Interviewer: The target is a DUF1311 domain-containing protein from Azospirillum.

Target sequence: MTTRTRTVRWMAGTALLSVTLCATVGTGQAADGPGLAQRVLAQPAEPRPKDCDANMLSLKICAAAEFRQADKALNTAYQAARKEMPDDKARALLLDAQRAWLKYRDAMCEWEGDGLYRDGSMSGLVILNCLTRVTTEQAKALDNAIKP

Starting minibinder: MENFEDFLKELKEEKTPYPPSGSEIIGEAGKSREEQIKSLKDFFEKLGFKRDDIKVYFDEDNPRQVLVKVKKYIFILKVNKDDKLKIYPDPAAQ

Backbone model:
Amino acid sequence: MTTRTRTVRWMAGTALLSVTLCATVGTGQAADGPGLAQRVLAQPAEPRPKDCDANMLSLKICAAAEFRQADKALNTAYQAARKEMPDDKARALLLDAQRAWLKYRDAMCEWEGDGLYRDGSMSGLVILNCLTRVTTEQAKALDNAIKP
Amino acid sequence: MENFEDFLKELKEEKTPYPPSGSEIIGEAGKSREEQIKSLKDFFEKLGFKRDDIKVYFDEDNPRQVLVKVKKYIFILKVNKDDKLKIYPDPAAQ
């Protein structure tokens, strides 16, 4: 057994990363304040409309809800991956990879939205869809990496 | 893949994440929004989508952009200088 005690210590650190407000835990994101995804997650959730396709506002509200679900799924997948790491070195490598990936998610989705569609009100919807897609892909990648 | 119809066929088969660069739909500058919606719905219906599945949304801040949602897929179309709508989800084409 190489890491059981260290796994408990790492879980506490990971919880801070996954739970906290951007300002208090933005340790890896401090360069420019809260990142794109953190700014989205910090906004209060709007009530879900009856028809997500009714108008542009409804599309954005439902897309934001989809991203919140994807982000929650990512945090669950990350915690599961941490538990399966054989030692503290593997957990540290996973944390470093996840930190780099969080910066990648923000940059990619900012480029897709504000880089390609900034001339109008549609960039916000593009950003939300990008955040959901990339986050869902990473959650699946983490789950697949630890499956036999 | 140079043909928008081939892109839609592959999209239905989930084989490609991006539509062909530079795909164009004849622009409707100067027409009413009802006429533009009709033209867009006619276009996608002609490609084989059910008319009730085609939703059109106009960008209130940019009259040169239109969003068309067909089931789970979203197409953002930009009106170019020649009054033609172009599809711009492909970043490599920009």
């Amino acid at each position: 057994m190489t890491t059981r005690t260290r796994t408990v210590r790492w879980m506490a650190g990971t919880a801070l990363l996954s739970v906290t407000l951007c300002a208090t835990v933005g340790t890896g994101q401090a360069a420019d304040g809260p990142g794109l995804a953190q700014r989205v997650l910090a906004q209060p959730a709007e009530p879900r409309p009856k028809d997500c396709d009714a108008n542009m506002l409804s599309l954005k509200i439902c897309a934001a809800a989809e991203f919140r679900q994807a982000d929650k799924a990512l945090n669950t997948a990350y915690q599961a991956a941490r538990k399966e790491m054989p030692d503290d070195k593997a957990r540290a490598l996973l944390l470093d990879a996840q930190r780099a990936w969080l910066k990648y998610r923000d940059a990619m989705c900012e480029w897709e939205g504000d880089g390609l569609y900034r001339d109008g009100s549609m960039s916000g919807l593009v950003i939300l869809n990008c955040l959901t897609r990339v986050t869902t892909e990473q959650a699946k990648a983490l789950d697949n990496a630890i499956k036999p | 893949m140079e043909n928008f119809e081939d892109f839609l066929k592959e999209l239905k088969e989930e084989k490609t994440p991006y539509p062909p660069s530079g795909s164009e739909i004849i622009g409707e500058a100067g027409k009413s929004r009802e006429e533009q919606i009709k033209s867009l719905k006619d276009f996608f219906e002609k490609l084989g989508f059910k008319r009730d599945d085609i939703k059109v949304y106009f960008d209130e801040d940019n009259p040169r952009q239109v969003l068309v949602k067909v089931k789970k897929y979203i197409f953002i179309l930009k009106v170019n200088k020649d009054d033609k709508l172009k599809i711009y989800p492909d970043p490599a084409a920009q």

Designer: All structures and binding effects here are computed predictions, not measurements.

Interviewer: So if I introduce Y57→D, Q65→V and I74→Y into the binder, does binding go down?

Designer: Yes, it is predicted to drop. Y57, on strand 2, hydrogen-bonds to the backbone of target D53 and lies against it, N55 and L59. Aspartate there may repel that acidic residue. The other two positions only graze the target, but the mutant has no reliable pose, so the cause is uncertain.

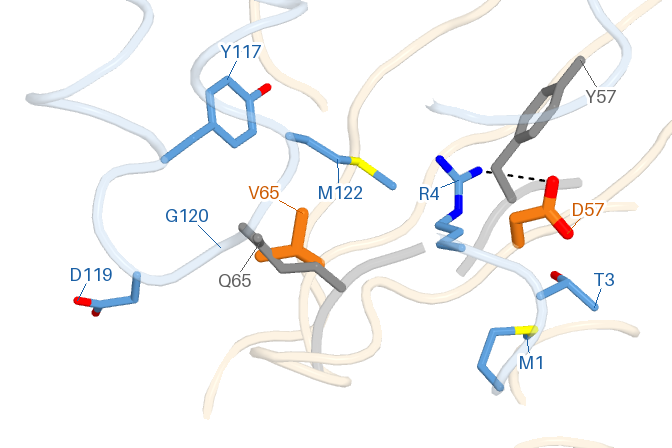
Y57→D and Q65→V with target Y117, D119, G120 and M122; old side chains are gray, new ones orange and target residues blue. The close-ups each come from a single predicted structure, whose polar contacts are dashed; a bond that most other predictions lack is treated as absent in the text.

Interviewer: I'm thinking about Y57→N, D59→R and L67→F. Worth it?

Designer: Probably not; binding is predicted to fall. Binder D59, in a loop, hydrogen-bonds to target S121, while L67 on strand 3 meets target M122. Larger side chains might crowd that target loop, though the mutant's placement is too uncertain to tell.

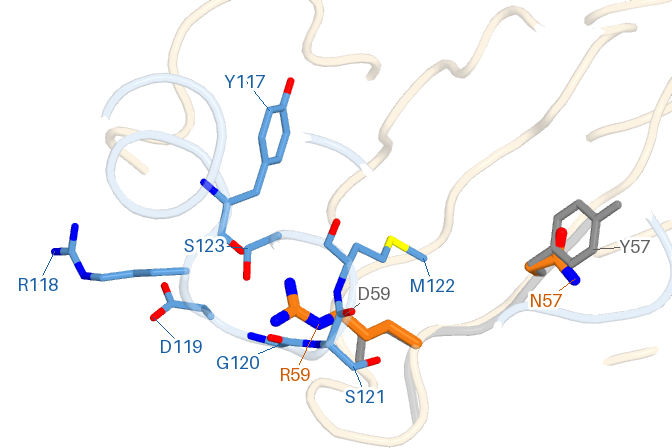
D59→R and Y57→N laid onto the earlier pose, with target residues Y117 through S123.

Interviewer: Should F58→L, D59→S and Y88→F go into the affinity-maturation round?

Designer: No; they seem to undermine predicted binding, and leave no dependable pose. Binder F58 only brushes target M122, and Y88 on strand 5 rests on target Y117. Serine may be too short to reproduce D59's hydrogen bonds.

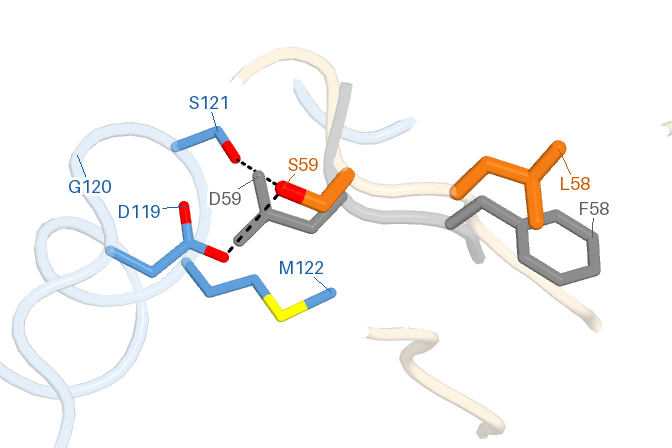
D59→S and F58→L with target D119, G120, S121 and M122.

Interviewer: Do Y57→K, D59→F and N62→Y make this a weaker binder?

Designer: Yes, weaker in the prediction. All three original residues make hydrogen bonds, with binder N62 reaching the backbone of target D119. Aromatic rings may suit that polar loop poorly, but the new contacts can't be resolved.

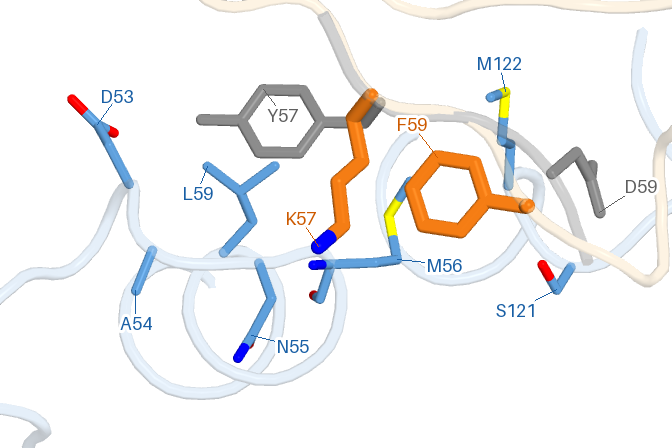
D59→F and Y57→K laid onto the earlier pose, with target D53, N55, L59, S121 and M122.

Interviewer: If I introduce D59→N, K78→F and Y88→F, does binding go down?

Designer: Yes, a drop is expected, again without a clear pose. Binder K78, on strand 4, hydrogen-bonds to the backbone of target L116, which a phenylalanine side chain cannot do. Every mutant replacing D59 so far loses ground, though none changes it alone.

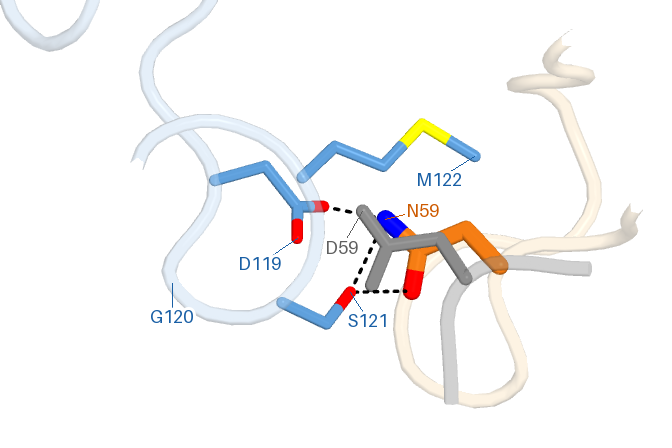
D59→N with target D119, G120, S121 and M122.

Interviewer: What about I74→A, Y88→R and P91→F? Worth it?

Designer: Probably, yes. A gain in binding is predicted, and this becomes the best design so far. The contacts don't explain it. R88 keeps the packing on target Y117, but F91 gives up proline's contacts with target W111 and L116, and A74 touches nothing consistently.

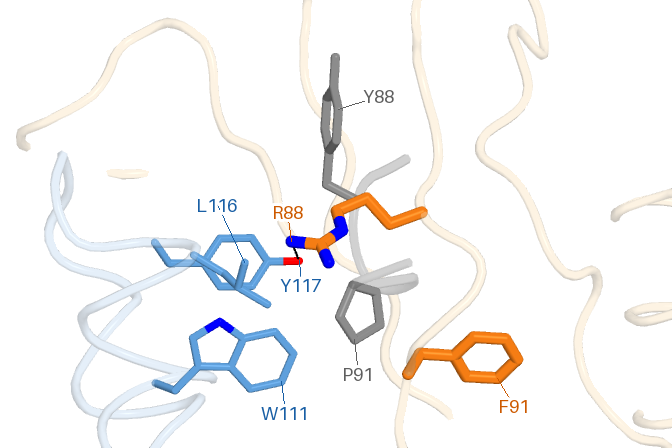
Y88→R and P91→F with target W111, L116 and Y117.

Interviewer: Should F58→L, E60→I, Q65→N and R88→L go into the next round?

Designer: No; predicted binding falls sharply. In the best design so far, Q65 leans on target M122, R88 on target Y117, and E60's backbone bonds to target S121. Isoleucine could distort that binder loop, but without a trustworthy pose that is a guess.

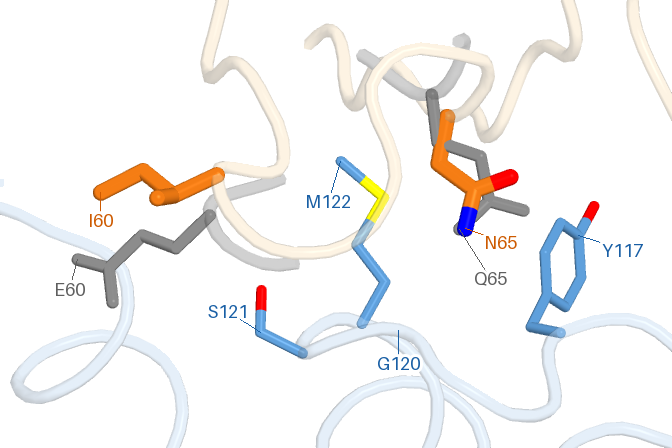
Q65→N and E60→I with target Y117, G120, S121 and M122.

Interviewer: Do Y57→F, D59→Y, E60→S and I76→L weaken the binder?

Designer: Yes, it is modelled as far weaker, with no settled pose. Position 57 loses its hydroxyl, and 59 loses the carboxylate facing target S121 and M122. I76, on strand 4, fits against target Y117 and M122, where leucine's different branching might also matter.

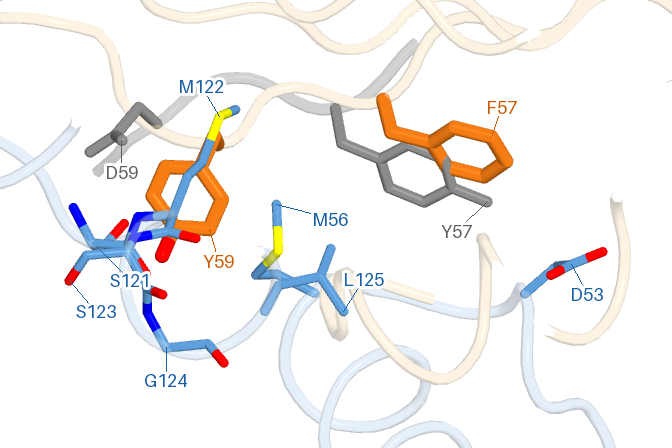
Y57→F and D59→Y laid onto the earlier pose, with target D53, M56, S121, M122 and L125.

Interviewer: So if I introduce Q65→M, K69→Y, K78→S and R88→Y, does binding go down?

Designer: Yes, steeply, according to the prediction. Binder K69, on strand 3, forms a salt bridge with target D53 that tyrosine cannot replace. That is a plausible cause, especially as K78 now only skims the target, but the mutant can't be placed reliably.

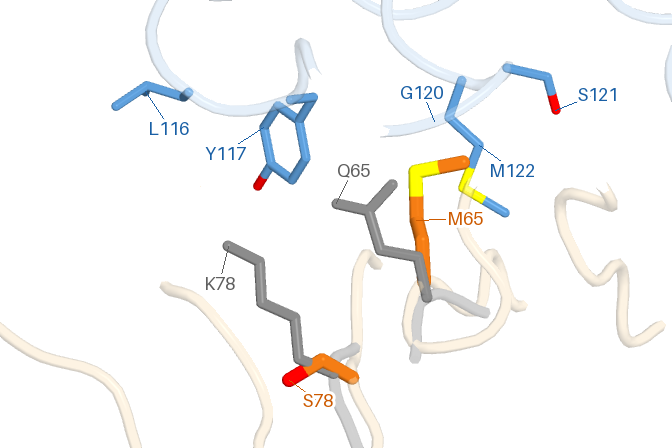
Q65→M and K78→S laid onto the earlier pose, with target L116, Y117, G120, S121 and M122.

Interviewer: I'm considering Q65→E, K78→R and P89→F. Worth it?

Designer: Probably not; binding is predicted to decline. Of these binder residues, only Q65 makes firm contact, with target M122. The mutant's pose is unresolved, so the contacts offer no explanation.

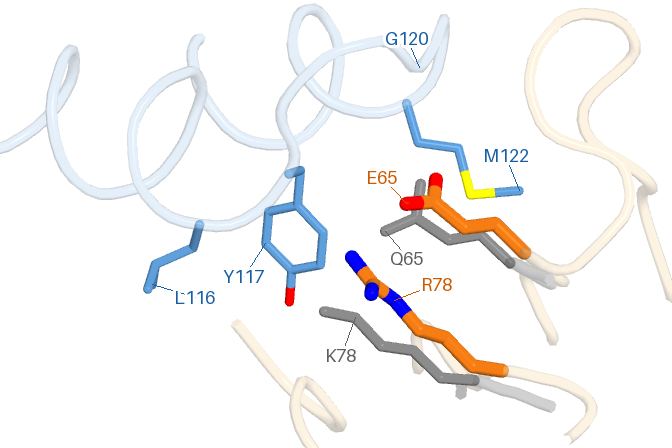
Q65→E and K78→R with target L116, Y117, G120 and M122.

Interviewer: Should D61→E and R88→Y go into affinity maturation?

Designer: Optional; predicted binding seems unaffected, so they aren't carried forward. The longer E61 still sits against target G120 and S121. Y88 loses arginine's contact with target Y117, which suggests that contact matters little.

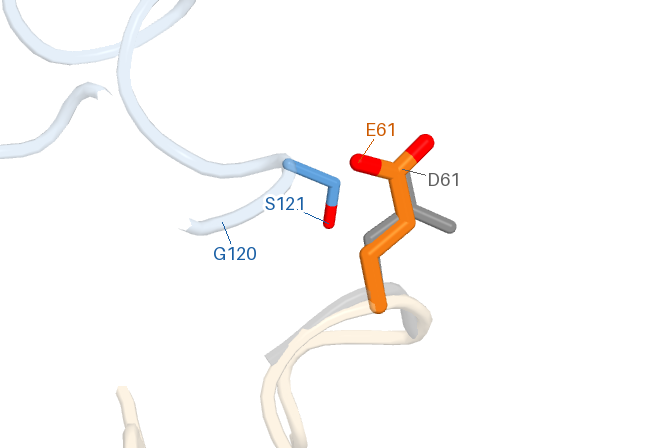
D61→E with target G120 and S121.

Interviewer: Do P89→F, A92→V and A93→I make it a weaker binder?

Designer: No, a stronger one by prediction, and all three are kept. None of the original residues, at the binder's C-terminal end, holds steady contact. V92 and I93 now just reach target N129, while F89 stays clear. Replacing proline might steady strand 5, but such light contacts explain little.

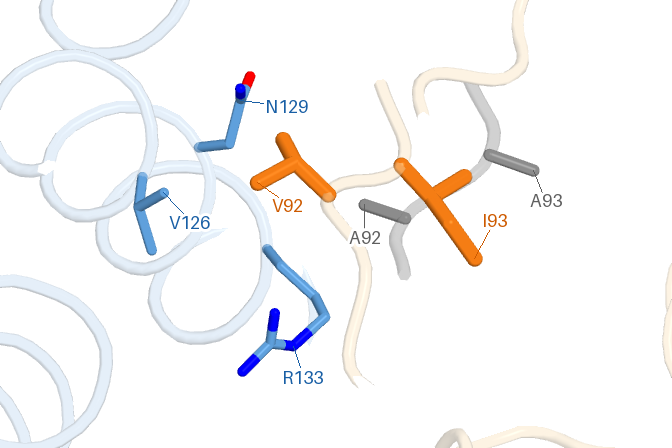
A93→I and A92→V with target V126, N129 and R133.

Interviewer: If I introduce L11→I, E14→G and Q65→E, does binding go down?

Designer: No, it is predicted to go up, giving a new best design so far. Positions 11 and 14 lie away from the target. E65 hydrogen-bonds to target Y117, which glutamine only grazed; a carboxylate is a good partner for a tyrosine hydroxyl. Binder L67 also gains target M56 and F91 gains target V126, while D59 loses some hold on target G120 and S121. Q65→E appeared in a losing mutant too, so its company probably matters.

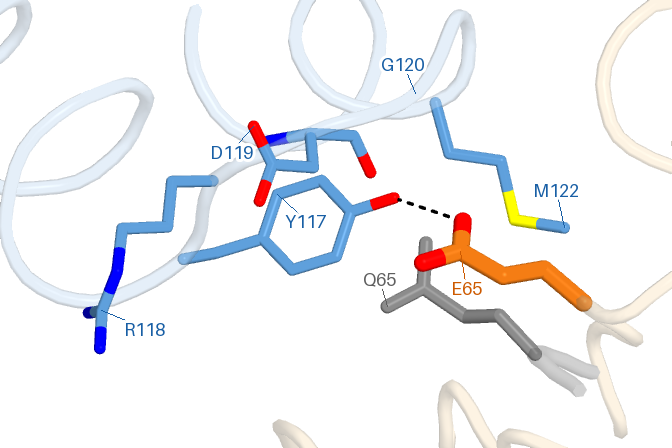
Q65→E with target Y117, R118, D119, G120 and M122.

Interviewer: How about Y57→F, L67→F and F91→V? Worth it?

Designer: Probably not; a large loss of binding is predicted, with no convincing pose. L67 sits against target M56 and M122, where a rigid ring may not fit. Valine may fall short of target V126, which F91 reaches, and position 57 loses its hydroxyl.

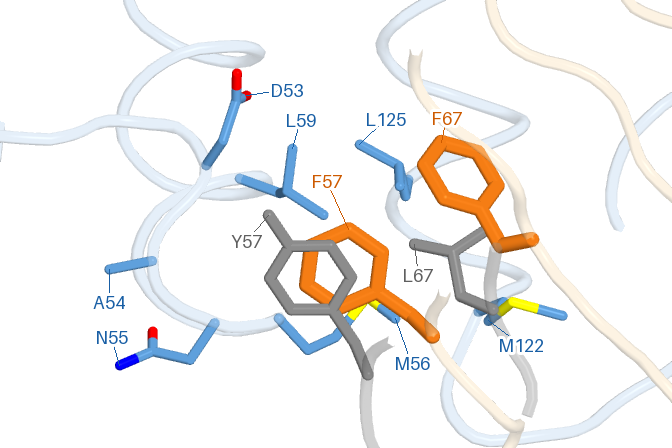
Y57→F and L67→F with target D53, N55, M56, L59 and M122.

Interviewer: Should D6→E and L77→F go into the round?

Designer: Optional; no change in binding is expected, and they are left out. Neither position, on helix 1 and strand 4, contacts the target steadily before or after.

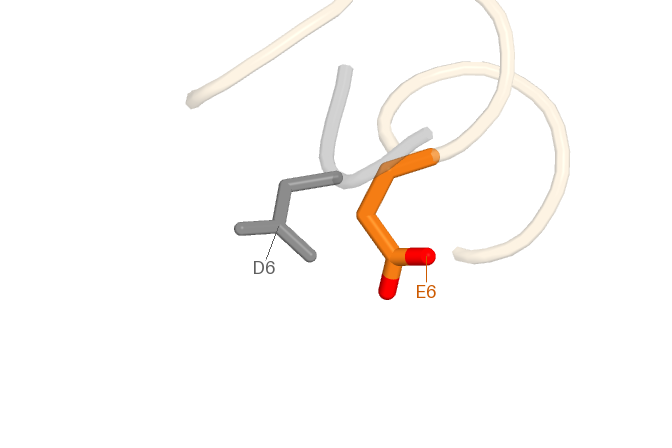
D6→E with the old binder laid onto the new pose and no target residue close enough to draw.

Interviewer: Do G22→N, Y57→L, K78→R and R88→V weaken it?

Designer: No, they strengthen predicted binding and are all carried forward. L57 gives up the hydrogen bond to target D53 but packs against it, N55 and M56, so tyrosine is evidently not essential. R78 bonds to the backbone of target R118, where lysine now makes no steady contact. V88 removes a positive charge near that same target arginine, probably easing repulsion. F91 also gains target L125, L67 loses target M56, and N22 stays off the interface. No substitution can take sole credit.

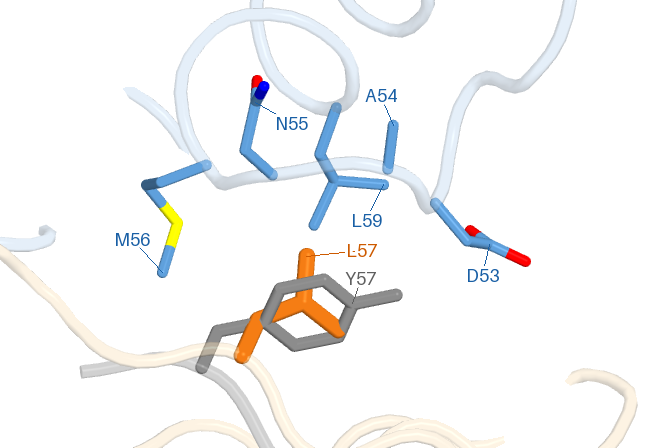
Y57→L with target D53, A54, N55, M56 and L59.

Interviewer: So if I introduce L57→M, F58→S, L67→I and F91→Y, does binding go down?

Designer: Yes, the predicted drop is large. M57 trades target N55 and M56 for L59. I67 keeps target M122 but loses L59, and Y91 keeps target N129 but loses L125 and V126. Binder E65 also stops packing on target Y117, while S58 still only brushes target M56. Thinner hydrophobic packing is the likely cost, despite small gains elsewhere.

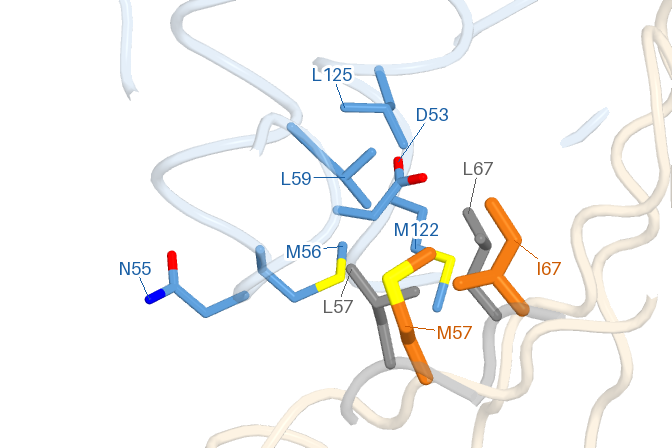
L57→M and L67→I with target D53, N55, M56, L59, M122 and L125.

Interviewer: I'm thinking about P20→S and K86→E. Worth it?

Designer: Probably, yes. Binding is predicted to improve, and both stay. S20 only grazes target L116, and E86 makes no steady contact. However, binder P19 now meets target E112 and R133, and S21 meets target L116, although E65 loses its packing on target Y117. Removing a proline may let this loop settle against the target.

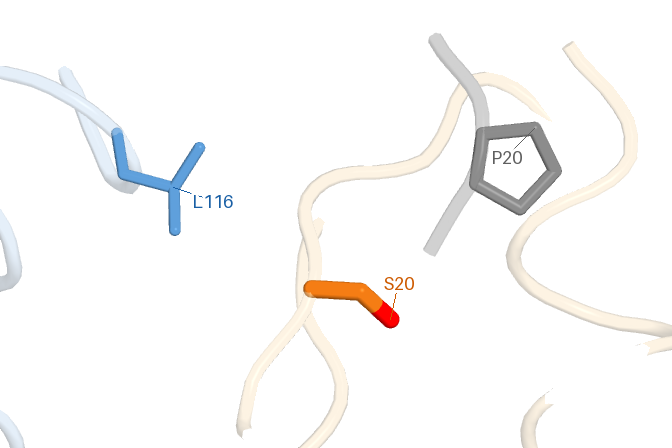
P20→S with target L116, the old binder laid onto the new pose.

Interviewer: Which design comes out best overall?

Designer: That last mutant, which is predicted to bind far better than the start and has a confidently modelled interface.

Final sequence: MENFEDFLKEIKEGKTPYPSSNSEIIGEAGKSREEQIKSLKDFFEKLGFKRDDIKVLFDEDNPREVLVKVKKYAFILRVNKDDKLEIVFDFVIQ

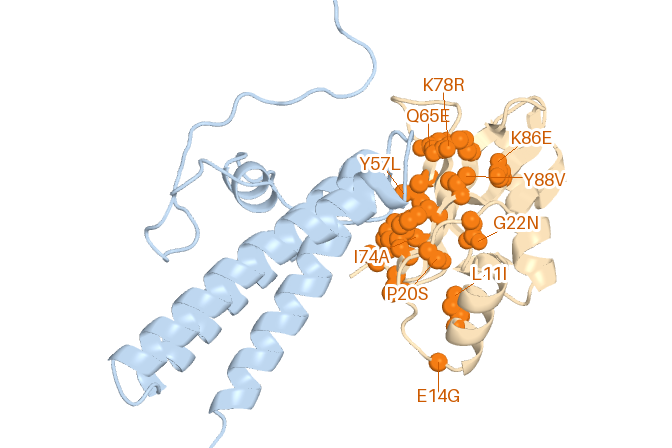
The final complex, with the target pale blue, the binder pale orange and side chains that differ from the start as orange spheres.

Interviewer: What does this target want from a binder?

Designer: The predictions favor polar partners for the target loop from Y117 to S121. Binder D59 and N62 hydrogen-bond to target S121, E65 to target Y117 and S121, and R78 to the backbone of target R118 and D119. Target D53 suits positive charge, supplied by binder K55 and K69.

Hydrophobic side chains carry much of the rest. Binder L57 covers target M56 and L59, L67 and I76 flank target M122, F89 lies on target L116, Y117 and V126, and F91 meets target L125 and N129. At the edges, the binder's tail bonds through its backbone to target N129, and its loop from P19 to S21 adds packing.

The predictions argue against replacing D59 or K69, swapping L67 for a ring or a β-branched residue, and putting valine or tyrosine at 91. They also favor leaving 88 uncharged beside target R118. Since every mutant combines substitutions, these preferences remain inferences.